The target is an ASCH domain-containing protein from unclassified Actinoplanes, possibly a single domain of it.

Target sequence: MSTLRAITLRAPWSEAVAVGAKLVENRAVNIKWRGEIAIHAGMQADPAADSDSRIIGLLGENASHAATRGAIVAVARLVGCHQARQPDDPSLTCCGRWGMRLYRGKPAWHLVLADVRRLPKPVPCRGYLHIGWWAKDAVEAEVRAQLDSSLSAA

Starting minibinder sequence: DEDNDVDGLVELLSEMSPAARRRQFAAVLEFAEEFLGHGGDMDTAAPKKRARRDGNEALEELIELLDSFPDPARRRRVLRRYLARAREYAAQ

Folding the sequences together gives this model.
Amino acid sequence: MSTLRAITLRAPWSEAVAVGAKLVENRAVNIKWRGEIAIHAGMQADPAADSDSRIIGLLGENASHAATRGAIVAVARLVGCHQARQPDDPSLTCCGRWGMRLYRGKPAWHLVLADVRRLPKPVPCRGYLHIGWWAKDAVEAEVRAQLDSSLSAA
Amino acid sequence: DEDNDVDGLVELLSEMSPAARRRQFAAVLEFAEEFLGHGGDMDTAAPKKRARRDGNEALEELIELLDSFPDPARRRRVLRRYLARAREYAAQ
Repeated sequence: MSTLRAITLRAPWSEAVAVGAKLVENRAVNIKWRGEIAIHAGMQADPAADSDSRIIGLLGENASHAATRGAIVAVARLVGCHQARQPDDPSLTCCGRWGMRLYRGKPAWHLVLADVRRLPKPVPCRGYLHIGWWAKDAVEAEVRAQLDSSLSAA
Repeated sequence: DEDNDVDGLVELLSEMSPAARRRQFAAVLEFAEEFLGHGGDMDTAAPKKRARRDGNEALEELIELLDSFPDPARRRRVLRRYLARAREYAAQ
């Protein structure tokens, strides 16, 4: 059984995480476990993100079309999970520009990421919708090999 | 730890309309009865294919999670924990 959990994001949000800029993911529930988490770019993109000034400034225009899909692109650590604070003041967020106050009409849960390591080559694989899905053994092995190669390249 | 395995799956229920959640969870309950009746040692290929055909994301994702574990005992514990958590979440 694999020891590598993953989370699937749509491009270009997956790329924003992979480059180390987006360190907060917004979801609907508390996640209690911590540790290593692979960042998977899903097959569907989010082209609405191409109008987001944070994405434009970070990744340029048309980022959703240019970004990798259907692959693990990075590995990070899940280091925190908490509900958004101060939801009654829309000018404040508890996790900076990437943390939402609301997710689907309710206070967002902020999944806080750290230690993002971009893979030298994306590892193609099918993704899943639930947070923390387990990578298949062959996929984990390739991710581990890519991380070892990344250390040599640094 | 089964809570660590199911928390992310419970999140999918929060993303559904009430009608879709009721329909999809009904199929989950039917699957669960059969799966537990086989002691967690059941071929899931056909029920997974049917879930995918029917667009039942909750059931398809549950089956994918259970398939991650080789041990039938762990599959049973994870399934039971998911059912408890899903009921608890839906009551809120």

All structures and binding changes described here are computational predictions rather than experimental observations.

## Round 1: Asn4 and Gly8

N4W and G8H, both in the binder's first helix, are predicted to be very harmful. Asn4 makes a backbone hydrogen bond with the target's Arg5 and rests against Trp33, while Gly8 grazes the target's Ile31, His130 and Ile131. The variant cannot be placed reliably, perhaps because there is no room for the added rings.

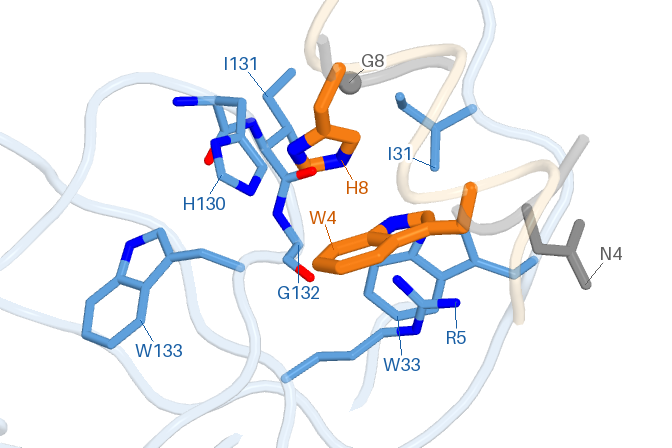
N4W and G8H overlaid on the earlier pose near target Arg5, Trp33 and His130, with old side chains gray, new ones orange and target residues blue. In every panel, a dashed line is a polar contact in that particular model; only those that persist from model to model count as bonds in the text.

## Round 2: Asn4 and Asp7

With N4F and D7E in helix 1, the design scores far below the starting sequence, which remains the running best. The binder docks differently. Phe4 loses the contacts with target Arg5 and Trp33 and only brushes Val29. Asp7 lies loosely along the target's Val29 to Lys32 loop, whereas Glu7 ends up near Arg104.

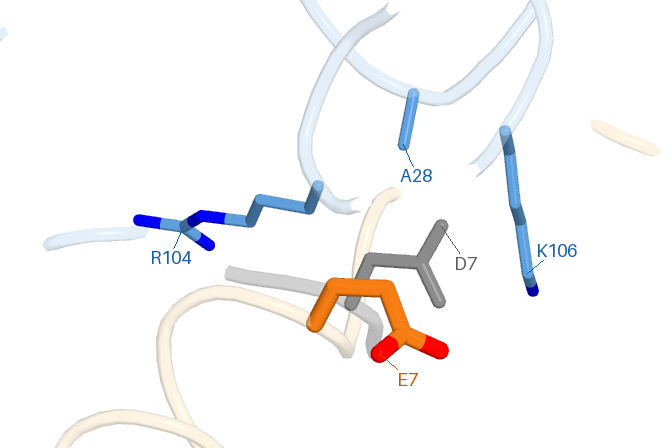
D7E near target Ala28, Arg104 and Lys106, with the old binder overlaid on the new pose.

## Round 3: Asn4 and Glu61

Pairing N4D with E61K is expected to give a much weaker binder. Glu61, in helix 4, lies against the target's Tyr128 and Leu129 and hydrogen-bonds to the His130 side chain and the backbone of Leu129 and His130. A lysine cannot accept hydrogen bonds as a carboxylate does, which may explain why no dependable pose emerges, although Asp4 could also contribute.

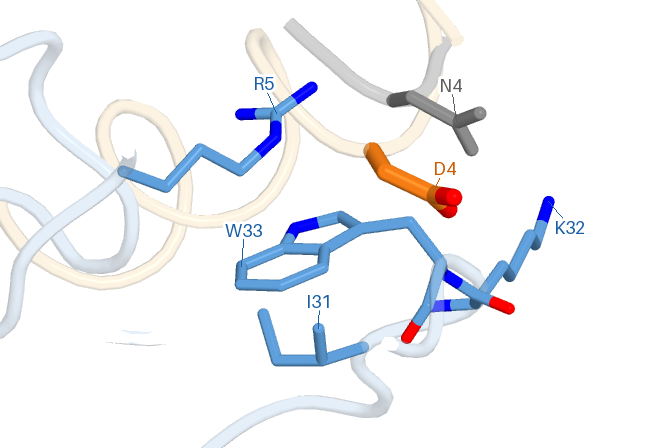
N4D overlaid on the earlier pose beside target Arg5, Ile31, Lys32 and Trp33.

## Round 4: Asp7 and Glu61

D7E and E61D together score far below the running best. Both keep their charge, with one side chain growing in helix 1 and the other shrinking in helix 4. The predicted complex is too uncertain to show which change matters.

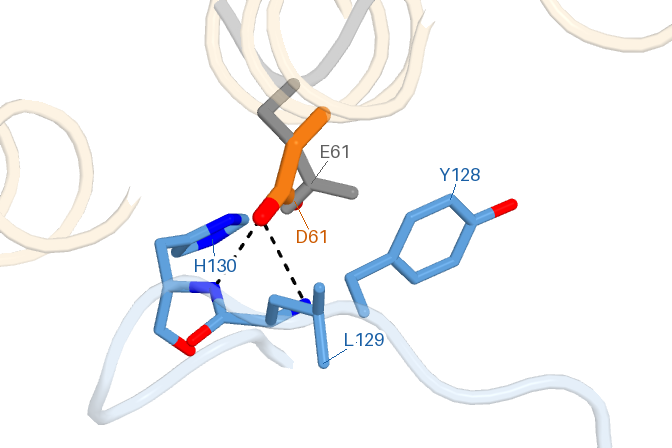
E61D beside target Tyr128, Leu129 and His130.

## Round 5: Pro47 and Glu61

Combining P47A with E61D is predicted to be very harmful. Pro47, in helix 3, has no lasting contact with the target, and the variant lacks a trustworthy pose, so contacts offer no explanation. Losing proline's rigidity might affect the binder's own shape.

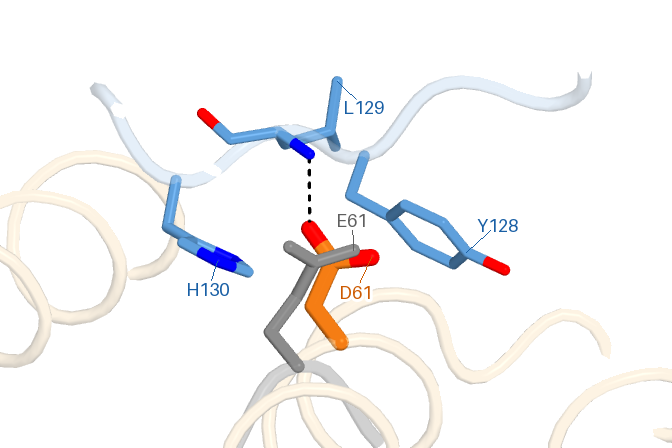
E61D and the target loop residues Tyr128, Leu129 and His130.

## Round 6: Glu61 and Glu64

E61D with E64H, both in helix 4, scores above the starting design and becomes the running best. Asp61 keeps the hydrogen bonds of Glu61 and also nestles against target His130. His64 gives up a salt bridge to target Lys136 and a hydrogen bond to Tyr128, but still lies against Tyr128 and bonds to the backbone of Trp134.

Elsewhere, binder Asp7 gains a salt bridge to target Lys32, and binder Lys48 meets and hydrogen-bonds to Tyr128. Since E61D also appears in two poorly scoring pairs, its effect seems to depend on its partner.

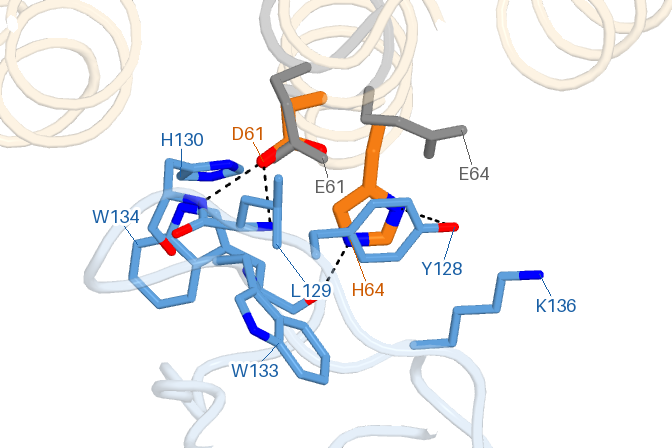
E61D and E64H among target Tyr128, Leu129, His130, Trp134 and Lys136.

## Round 7: Leu9 and Glu60

A much weaker binder is expected from L9F and E60A. In helix 1, Phe9 touches target His130 just as leucine does. In helix 4, Ala60 loses the glutamate's salt bridge to target Arg126 and its contact with Tyr128, and the new contacts of binder Asp7 and Lys48 vanish too. Removing the acid is a plausible cause, though it is not tested alone.

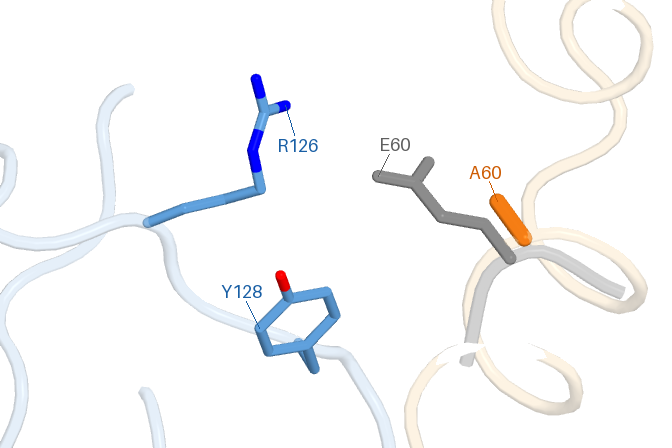
E60A near target Arg126 and Tyr128.

## Round 8: Ser68 and Pro70

The S68T and P70I variant scores far below the running best. Thr68, in helix 4, keeps the serine's contact with target Trp134 and adds Met1, while Ile70 in the following loop loses the proline's contact with Met1. This modest exchange hardly explains the drop; proline may also help shape the loop.

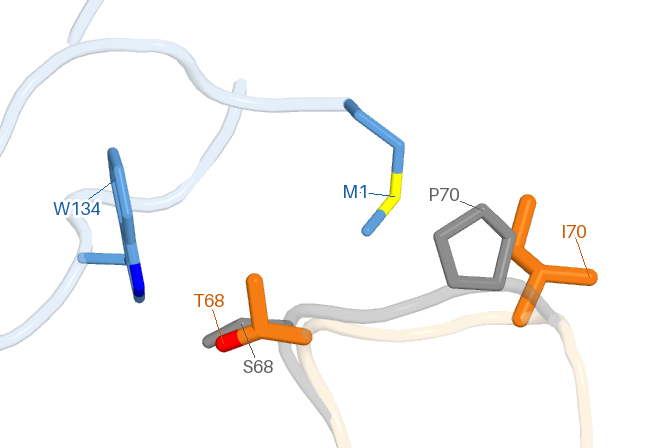
S68T and P70I near target Met1 and Trp134.

## Round 9: Leu12 and Leu65

L12P and L65V are predicted to do considerable harm. Pro12, in helix 1, still touches target Leu129. Leu65, in helix 4, only skims target Trp134, whereas Val65 meets His130. Binder Asp7 and Glu11 gain contacts, but Lys48 and Arg52 lose theirs with target Tyr128 and Arg126. Proline lacks the backbone hydrogen that a helix needs, so distortion of helix 1 is a reasonable suspect.

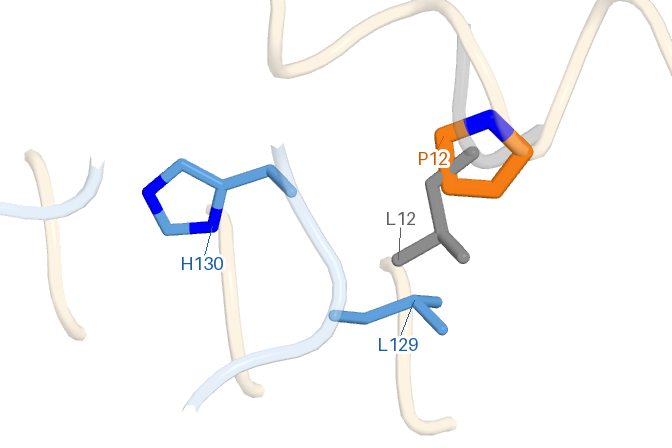
L12P beside target Leu129 and His130.

## Round 10: Arg52 and Asp61

R52Q with the reversion D61E scores below the running best. Gln52, in helix 3, removes a positive charge near target Arg126 but also most of the contact with it. Glu61 retains the hydrogen bonds yet no longer sits snugly against target His130, and binder Lys48 and Glu60 come away from Tyr128. Lys48 now lies near Arg126, so one repulsion may simply replace another.

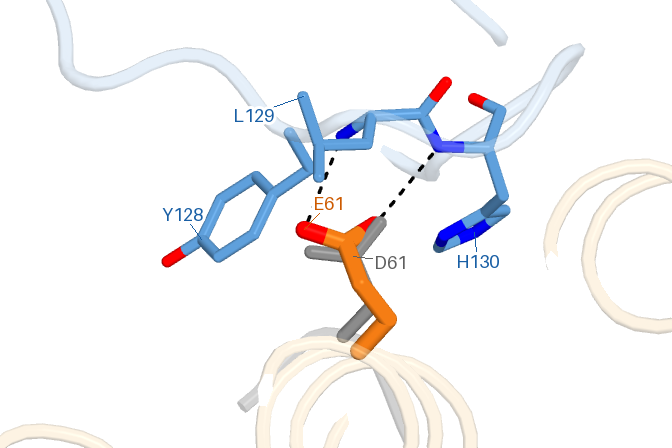
D61E beside target Tyr128, Leu129 and His130.

## Round 11: Glu11 and His64

The prediction for E11R and H64L is a much weaker binder. Glu11, in helix 1, rests on target Ala28, Val29 and Ile131, and no reliable complex is found for the variant. Arginine would bring positive charge close to target Arg27, and leucine cannot reproduce the side-chain hydrogen bonding available to His64. Either could be responsible.

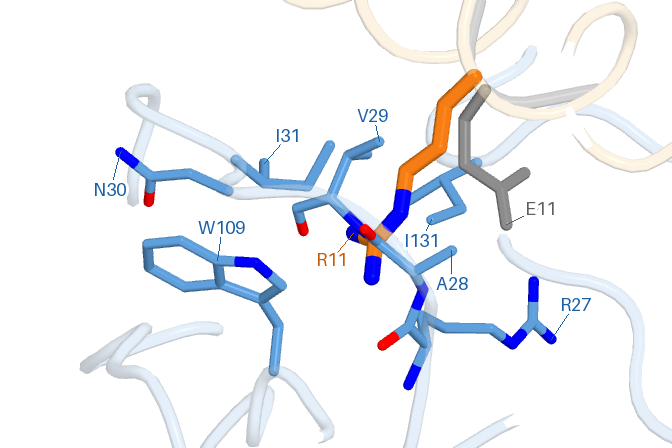
E11R overlaid on the earlier pose near target Arg27, Ala28, Val29 and Ile131.

## Round 12: Leu12 and Asp61

Introducing L12M and D61M is predicted to be very harmful. The pose shifts, with Met12 moving from target Leu129 to Tyr128, and Met61 touching target Met1 and Tyr128 without any of the aspartate's hydrogen bonds. Helix 1 loses contacts with target Trp33, Lys32 and Arg104. As with E61K, the result suggests that an acid at position 61 helps hold the binder in register.

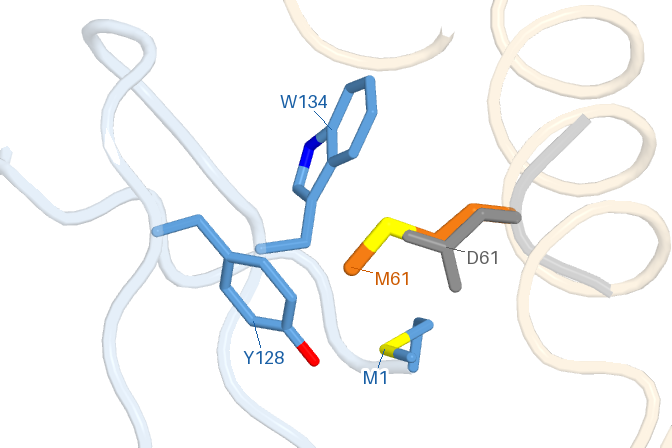
D61M near target Met1, Tyr128 and Trp134, with the old binder overlaid on the new pose.

## Round 13: Asp5 and Leu9

D5W and L9Q, both in helix 1, score far below the running best. Tryptophan cannot form the salt bridge that Asp5 makes with target Arg5, and glutamine puts a polar group where Leu9 leans on target His130. With no credible pose, the two effects cannot be separated.

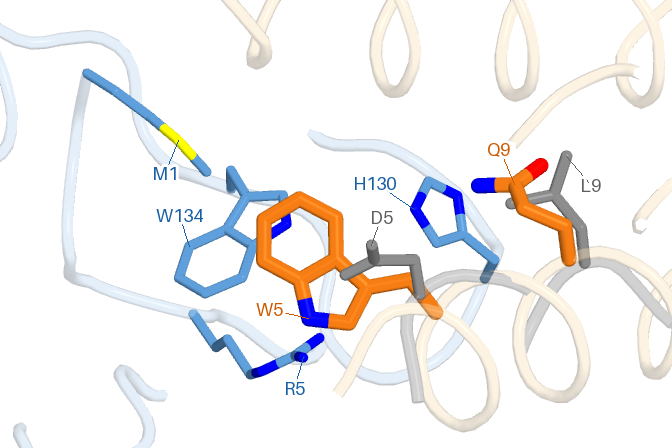
D5W and L9Q overlaid on the earlier pose near target Met1, Arg5, His130 and Trp134.

## Round 14: Glu15 and Ser68

E15K with S68M is predicted to be harmless, scoring about level with the running best, and is not kept. Lys15, in helix 1, loses the salt bridge to target Arg104 and approaches the like charge of Arg27, but it lies against Tyr103 and Arg104 and keeps a backbone hydrogen bond. Met68 touches target Trp134 as serine does. The salt bridge appears dispensable, unless new contacts of binder Glu11 with target Arg27 and Ala28 compensate.

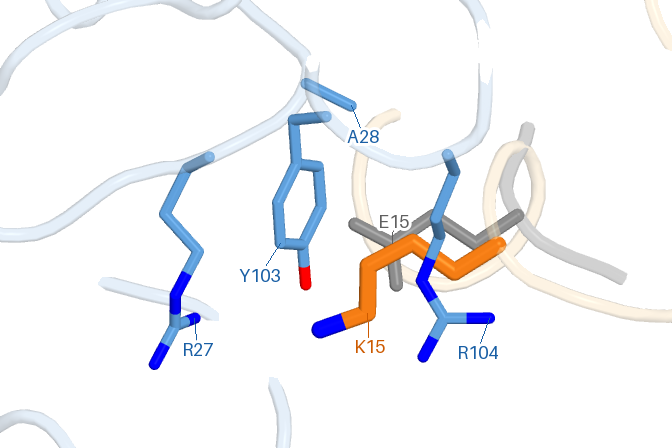
E15K among target Arg27, Ala28, Tyr103 and Arg104.

## Round 15: Ala45 and Ser68

A45S and S68H are predicted to be helpful, and both enter the running best. Position 45, in helix 3, makes no steady target contact before or after. His68 keeps the contact with target Trp134, reaches Met1 and Ser2, and hydrogen-bonds to the Ser2 backbone, while binder Phe69 and Pro70 leave Met1. A ring that both packs and hydrogen-bonds plausibly suits this spot, though an indirect effect of Ser45 cannot be excluded.

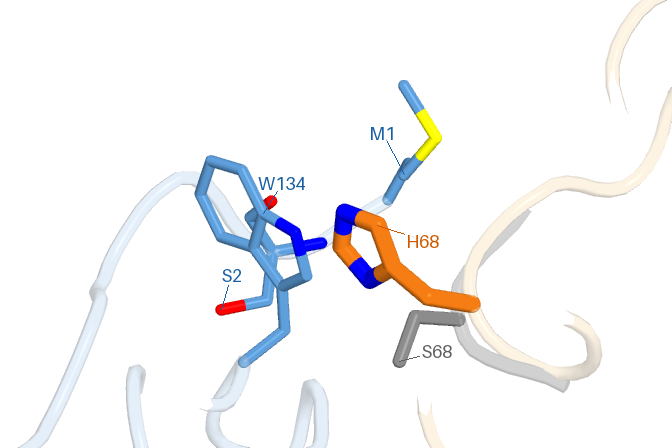
S68H beside target Met1, Ser2 and Trp134.

## Round 16: Glu15 and Leu65

E15V with L65T is expected to give a stronger binder, and both mutations are kept. Val15 stays against target Tyr103 and Arg104 without the glutamate's hydrogen bond or salt bridge, again suggesting that packing matters more than charge here. Thr65 replaces a scarcely engaged leucine and hydrogen-bonds to target His130. Binder Asp5 gains a hydrogen bond to target Trp134 and Pro70 returns to Met1, while Glu11 leaves Arg27. The gain belongs to the pair.

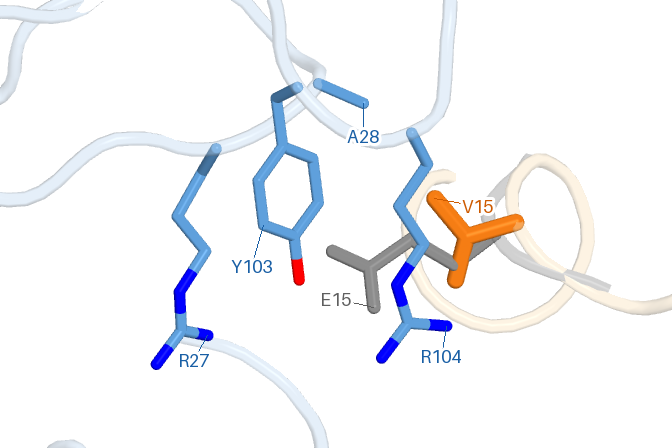
E15V near target Arg27, Ala28, Tyr103 and Arg104.

## What the predictions favor

The best design overall carries E15V, A45S, E61D, E64H, L65T and S68H. It scores far above the start, with a confidently predicted interface.

Final sequence: DEDNDVDGLVELLSVMSPAARRRQFAAVLEFAEEFLGHGGDMDTSAPKKRARRDGNEALEDLIHTLDHFPDPARRRRVLRRYLARAREYAAQ

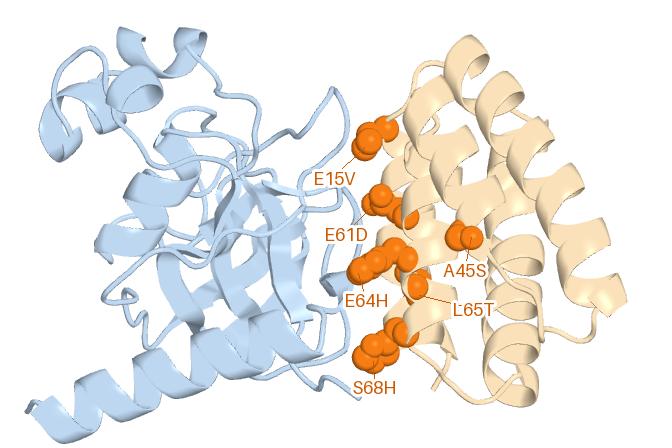
The final complex, with the target pale blue, the binder pale orange and the side chains that differ from the start shown as orange spheres.

The predictions favor a binder that grips the target's Tyr128 to His130 loop with polar side chains from helix 4. That means an acid at position 61, here aspartate alongside His64, with Thr65 bonding to His130 and Glu60 pairing with Arg126. His64 and His68 combine ring packing with hydrogen bonds to the target backbone at Trp134 and Ser2, and Lys48 adds a bond to Tyr128.

In helix 1, they favor Asn4 against target Arg5 and Trp33, aspartates at 5 and 7 facing Arg5 and Lys32, and Glu11 by Ala28 and Val29. Nonpolar contact comes from leucines at 9 and 12 against His130 and Leu129, and from Val15 against Tyr103 and Arg104.

Changes to avoid include bulky rings at binder positions 4, 5 and 8, proline within helix 1, loss of the acids at 11, 60 or 61, and replacement of Pro70. Because every round changes two residues, these preferences for individual positions remain inferences.